A minibinder for 2-C-methyl-D-erythritol 2,4-cyclodiphosphate synthase

The binder covers a sheet of strands, and the loops at its edge, on bacterial 2-C-methyl-D-erythritol 2,4-cyclodiphosphate synthase. It has 78 residues and meets this surface mainly through two helices and an N-terminal loop.

Target sequence: MSECRYRVGVGFDSHALVSGRVLILGGVKIEHSKGLLGHSDGDVVIHSLIDALLGASGLPDIGELYPSDDDAYKGISSLSLLKSAYDLVLKNGYEIVNADITIIANEPKISNFKGVMIDTISSKLRTERDNINIKGKTFEGIDGGCESIASISVVMLKSMEGER

Starting binder sequence: VPFSPRQLAAIIERAAELVRRAYRRLKREGRFDDENFNEDTAEEFMRRARRRLRDLFFAYARANGDYDEDVLEALRRI

Folding the sequences together gives this model.
Amino acid sequence: MSECRYRVGVGFDSHALVSGRVLILGGVKIEHSKGLLGHSDGDVVIHSLIDALLGASGLPDIGELYPSDDDAYKGISSLSLLKSAYDLVLKNGYEIVNADITIIANEPKISNFKGVMIDTISSKLRTERDNINIKGKTFEGIDGGCESIASISVVMLKSMEGER
Amino acid sequence: VPFSPRQLAAIIERAAELVRRAYRRLKREGRFDDENFNEDTAEEFMRRARRRLRDLFFAYARANGDYDEDVLEALRRI
């Protein structure tokens, strides 16, 4: 008799918006005057999702698996890291049930890009679109114009029965 | 550019809402008919997820020097 075992993982990431960077969120290039500061493409959505996936499966965090100072990962896209991390999750015997993602940004407006983000992420995780939920929120004017974007990801995994 | 304490508190509240939603889904779908997955193990997993989330936000707040009652109260509600 197969046993069904669920796990929950959480991730959080944030970066400042700065001039001279391309804005990439959820694997989607967004036309905007600023992009996110960081050693990578700055994709806080994908980074928070990776950490949630790794945490739920009991794997090391993103910094341990993909050190920013390792030349093997220099210039690598966050989507490539997502695929690599999820391949490890699958090898570790877990598959995704759903991901619930909140992006908090005053600018730019996220709503027009959510569909493409969902398509991109669900494809990388080899799961149905309906398993990926993305919401955009602002800081609602609290303390003025924060020039940072945050992402919170919560994932549920289930254990896989038998060999795949 | 760090979030203000009120902005950070709002982020923490959103994270807590997402965690509560995940727990409701876990209870709905979990069945709890397995020695490795029952109400006690699900509660333990949720406690671990909440602790991870508190640690992430606490580290952020400490690194950016912004502690106030709004942030502390939001952390307690996780």

All structures here are computed, as is every verdict on whether a change helps, harms or preserves binding; nothing is measured. Each candidate is built from, and compared with, the parent, meaning the best design so far. Changes always refer to binder residues.

A49V versus the parent gives a large predicted advantage to the parent. A49, in the second helix, only grazes target V8 and V10, and with valine the candidate has no reliable pose. The alanine may sit where the helix lies too close to the sheet for a branched side chain.

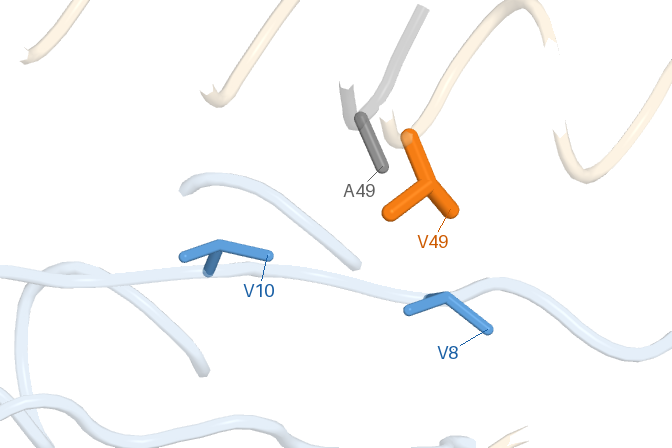
A49V beside target V8 and V10, with the old side chain in gray, the new one in orange and target residues in blue. In every panel, a dashed line is a polar contact in that particular model; the text goes by what most predictions agree on, which may be fewer bonds.

The model suggests that R6Y leaves affinity far lower than before. R6, early in the first helix, lies against target I142 and forms a salt bridge with target D143. Tyrosine has no positive charge to offer that aspartate, which may be why no dependable complex emerges.

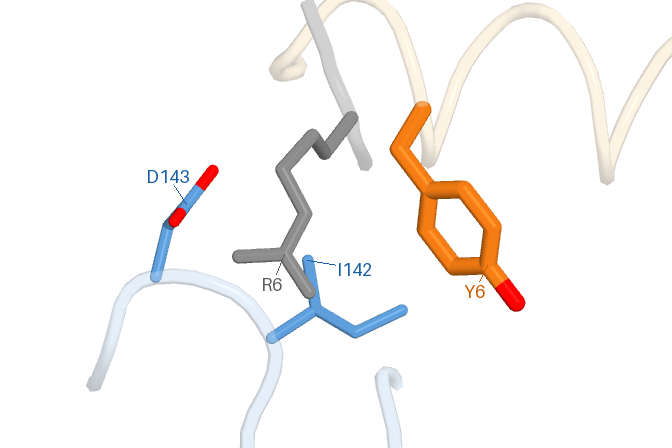
R6Y, laid onto the parent's pose, near target I142 and D143.

A22K underperforms the parent by a wide margin in the prediction. A22, in the first helix, brushes target V154 and M156, while the lysine candidate cannot be placed with confidence. A long, charged side chain is probably hard to accommodate over these nonpolar residues.

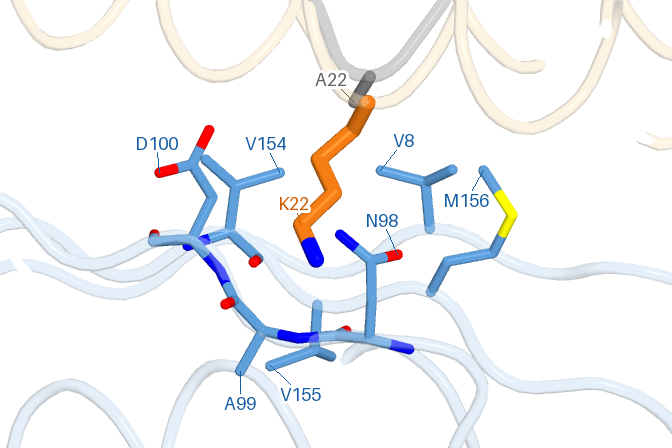
A22K, laid onto the parent's pose, among target residues including V8, D100, V154 and M156.

As a result of R21H, predicted affinity is lost. R21, in the first helix, forms a salt bridge with target D100 despite the like charge of target K135 nearby. Histidine keeps only a hydrogen bond to D100, and the bridge from binder R14 to target E140 also disappears. The charge pairing appears to be worth more than relief from K135.

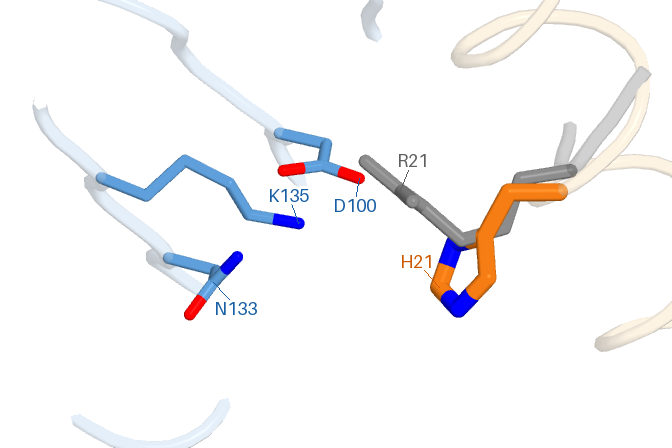
R21H with target D100, N133 and K135.

Together, R6K and D34W make for a much worse predicted binder, with no trustworthy pose. Lysine keeps the charge of R6 but has less reach and fewer hydrogen-bonding options for target D143. D34 is a loop residue with no steady target contact, and tryptophan there could disturb the binder itself. Either change could be responsible.

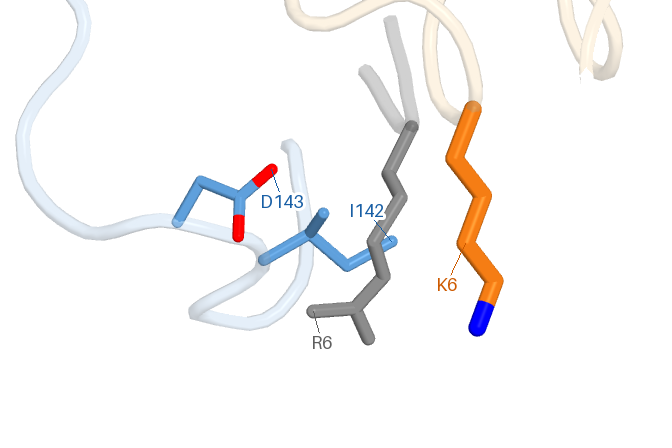
R6K, laid onto the parent's pose, near target I142 and D143.

Computed binding by the G30K and A49L candidate trails far behind the parent's, and its placement is uncertain. G30, late in the first helix, makes only glancing contact with target Y6, and lysine adds bulk and charge there. Leucine enlarges position 49 over target V8 and V10. This fits the crowding suspected for A49V, although the two changes cannot be separated.

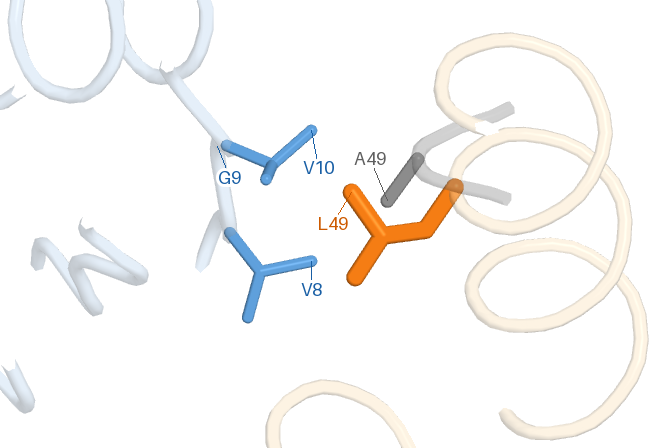
A49L with target V8, G9 and V10.

S4N with R52K, set against the parent, leaves the parent far ahead in the model. S4, in the N-terminal loop, hydrogen-bonds to target D143, and R52, in the second helix, rests on target V10. Both replacements keep the general chemistry while altering the shape, yet no convincing pose results. The contacts do not show which change is to blame.

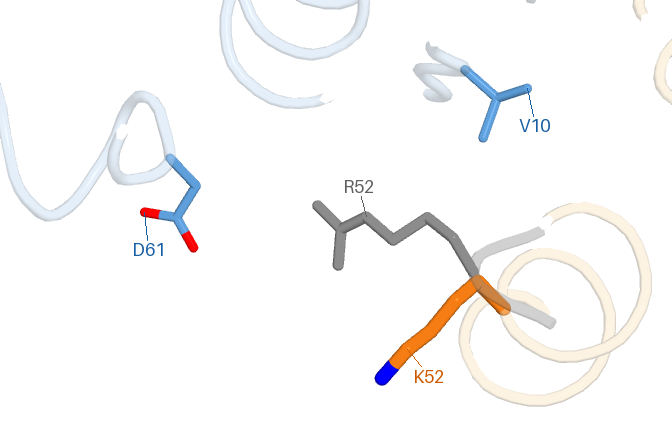
R52K, laid onto the parent's pose, near target V10 and D61.

The model puts affinity much lower after F57N. F57, in the second helix, stacks its bulk against target F12, whereas the asparagine candidate finds no settled position. A small polar amide is probably a poor cover for an exposed aromatic ring.

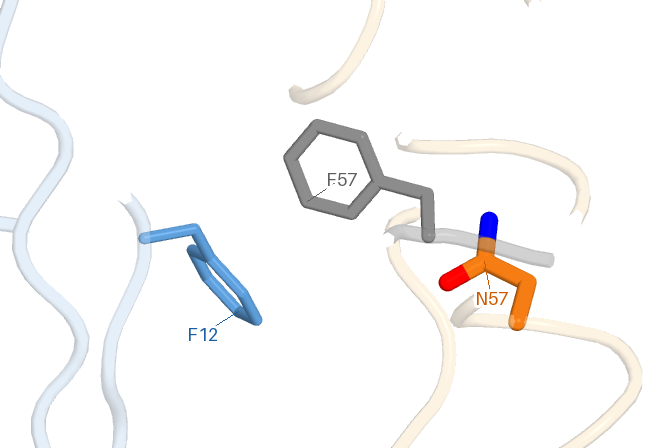
F57N, laid onto the parent's pose, near target F12.

L53R is predicted to underperform the parent badly. L53, also in the second helix, sits on target V10, and arginine leaves the complex without a reliable pose. The likely cost is a charge pushed into a nonpolar contact.

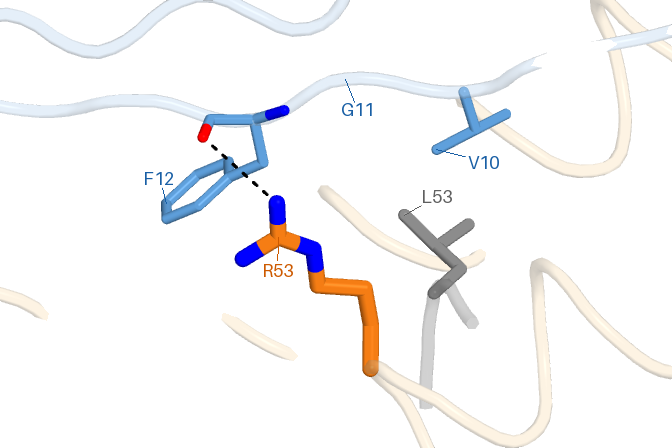
L53R with target V10, G11 and F12.

With L53F and Y60F, a great deal of expected affinity is lost, along with any dependable pose. The first change puts a rigid ring where leucine meets target V10, and the second removes the hydroxyl from a second-helix tyrosine lying on target F12. Both new side chains are hydrophobic, so that property alone seems insufficient, but neither change is tested singly.

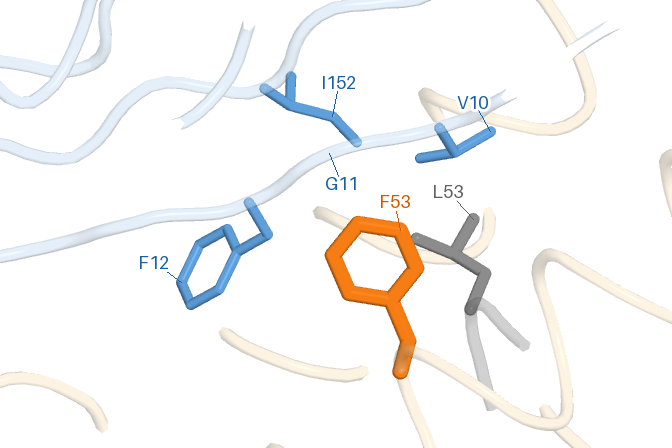
L53F with target V10, G11, F12 and I152.

Against the target, F3S with R6K makes for a far worse binder in the model. F3 reaches from the N-terminal loop onto target S14, F139, C146, S148 and A150, a patch that serine is too small to fill. R6K again alters the partner of target D143. The pose is unreliable, and the loss cannot be assigned to one change.

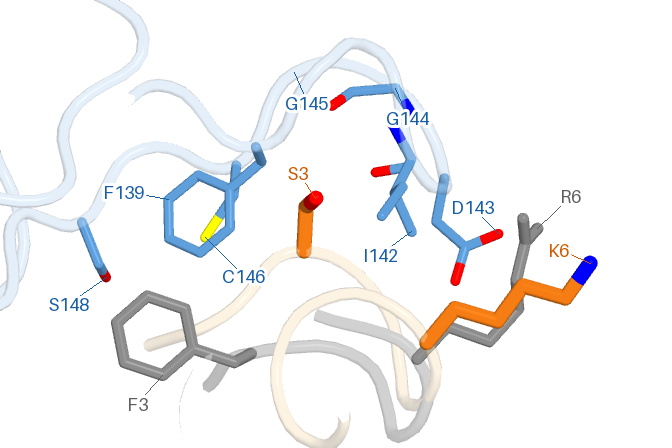
F3S and R6K, laid onto the parent's pose, near target residues including F139, I142, D143, C146 and S148.

Predicted binding by the A10V candidate far surpasses the parent's. A10, in the first helix, only skims target I142, while valine lightly touches target T138, F139 and E140 as well. Elsewhere, binder T41 gains contact with target C4. Valine may fill spare room beside the target loop and help seat the binder, though such light contacts do not fully explain so large a gain. A10V is carried forward in the new parent.

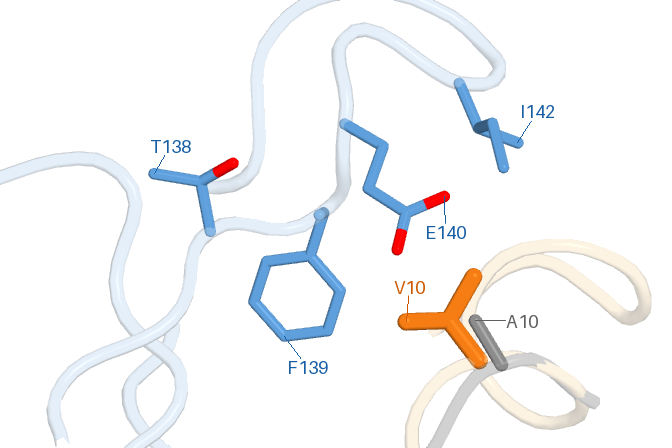
A10V with target T138, F139, E140 and I142.

R52G versus this parent gives the predicted advantage to the parent. Arginine lies on target V10, and glycine makes no steady contact. Binder L56 picks up target V10 and G11, apparently without making up the difference. Glycine may also loosen the second helix.

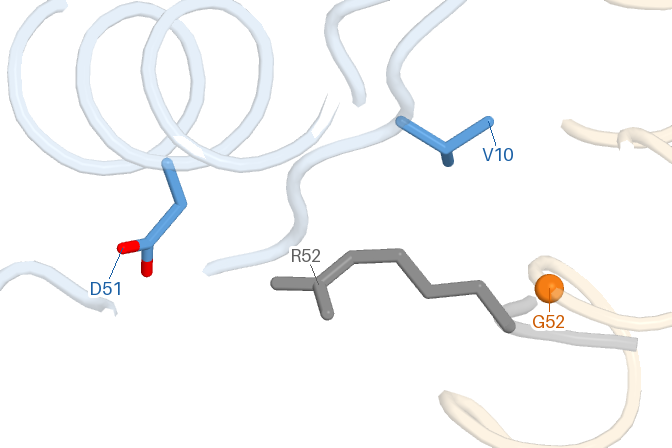
R52G with target V10 and D51.

The model suggests that V1Q with F45V leaves affinity higher than before. At the N-terminus, V1 makes a backbone hydrogen bond to target S148, whereas glutamine only grazes target A16, E147 and S148. In the second helix, F45 contacts target Y6, R7 and V8, and valine contacts C4, R7 and V8. Binder E29 gains a backbone hydrogen bond with target Y6, while binder R48 comes near the like-charged target R7. The smaller residue at 45 may let this end settle closer, but neither change can take the credit alone. Both pass into the new parent.

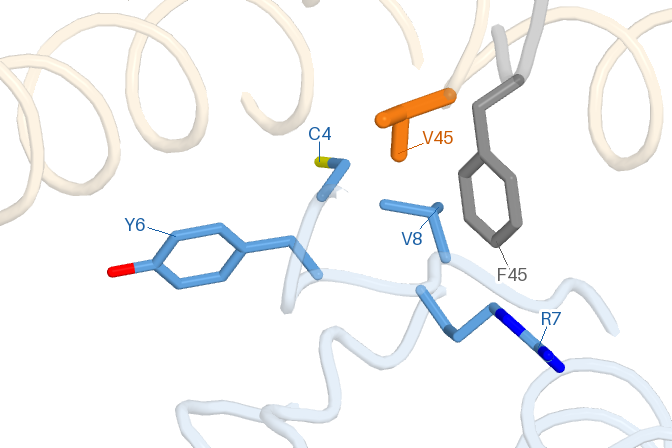
F45V with target C4, Y6, R7 and V8.

V45I with L53E falls far short of the parent in the prediction and yields no credible pose. Isoleucine adds a carbon where V45 meets target C4, R7 and V8, and glutamate puts a negative charge where L53 meets target V10. The charge is the likelier culprit given L53R, though V45I may contribute.

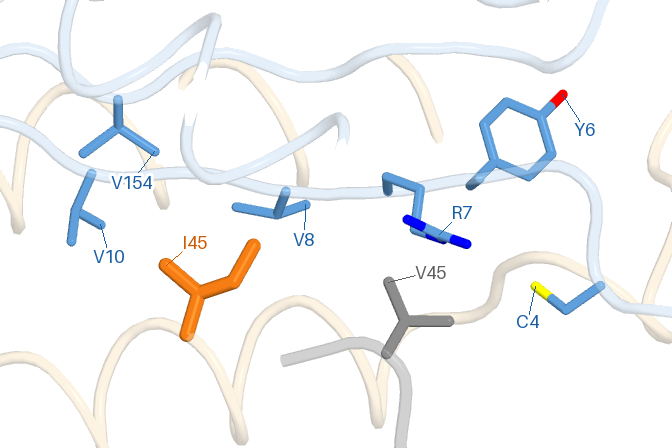
V45I, laid onto the parent's pose, near target residues including C4, Y6, R7 and V8.

As a result of E29Q and L53M, predicted affinity is neither appreciably gained nor lost. Glutamine, in the first helix, keeps the backbone hydrogen bond and packing that E29 has with target Y6, but drops target V97. Methionine rests on target V10 as leucine does, presumably because it is nonpolar and flexible. Binder I11 gains contact with target A150, and binder D33 loses its salt bridge to target R5. The parent stays.

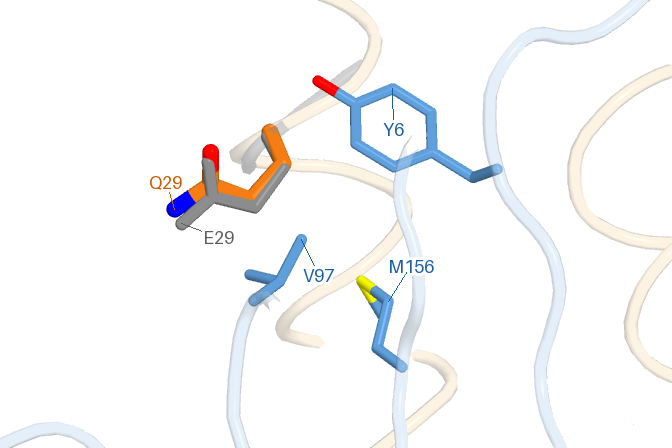
E29Q with target Y6, V97 and M156.

The best design overall carries V1Q, A10V and F45V. It is predicted to bind far better than the starting design, and its modelled interface is confident.

Final binder sequence: QPFSPRQLAVIIERAAELVRRAYRRLKREGRFDDENFNEDTAEEVMRRARRRLRDLFFAYARANGDYDEDVLEALRRI

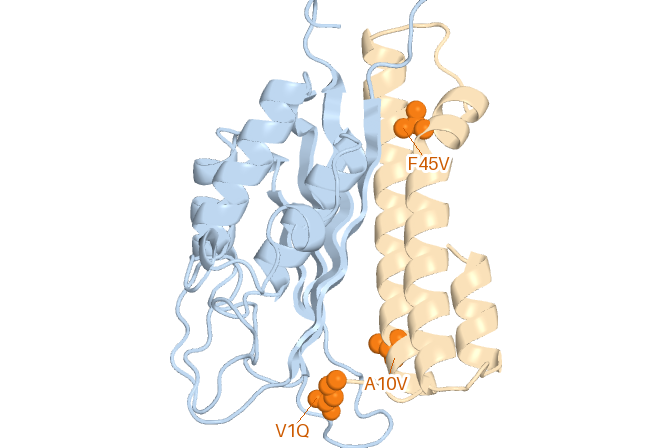
The whole final complex, with the target in pale blue, the binder in pale orange and side chains that differ from the start as orange spheres.

For this target, the predictions favor a closely fitted nonpolar face over the sheet. In the first helix, binder I11, A15 and L18 cover target F12, I104, I152 and V154 between them, though these positions are untested. The second helix suits leucine at 53 over target V10, with methionine apparently tolerated, and aromatic side chains at 57 and 60 against target F12. Valine is favored over alanine at 10, while alanine is preferred at 22 and 49. Valine at 45 has support only in combination with V1Q.

Around that face, the predictions favor keeping binder F3 on target F139, S4 and R6 on target D143, R21 on target D100 and R52 on target V10, although the evidence for F3 and S4 comes from paired changes. The best model also pairs binder R14 with target E140 and binder D33 with target R5 and K158. The things to avoid are extra bulk at 22 or 49, a charge at 53, a small polar residue at 57, glycine at 52, and replacing the arginines at 6 and 21.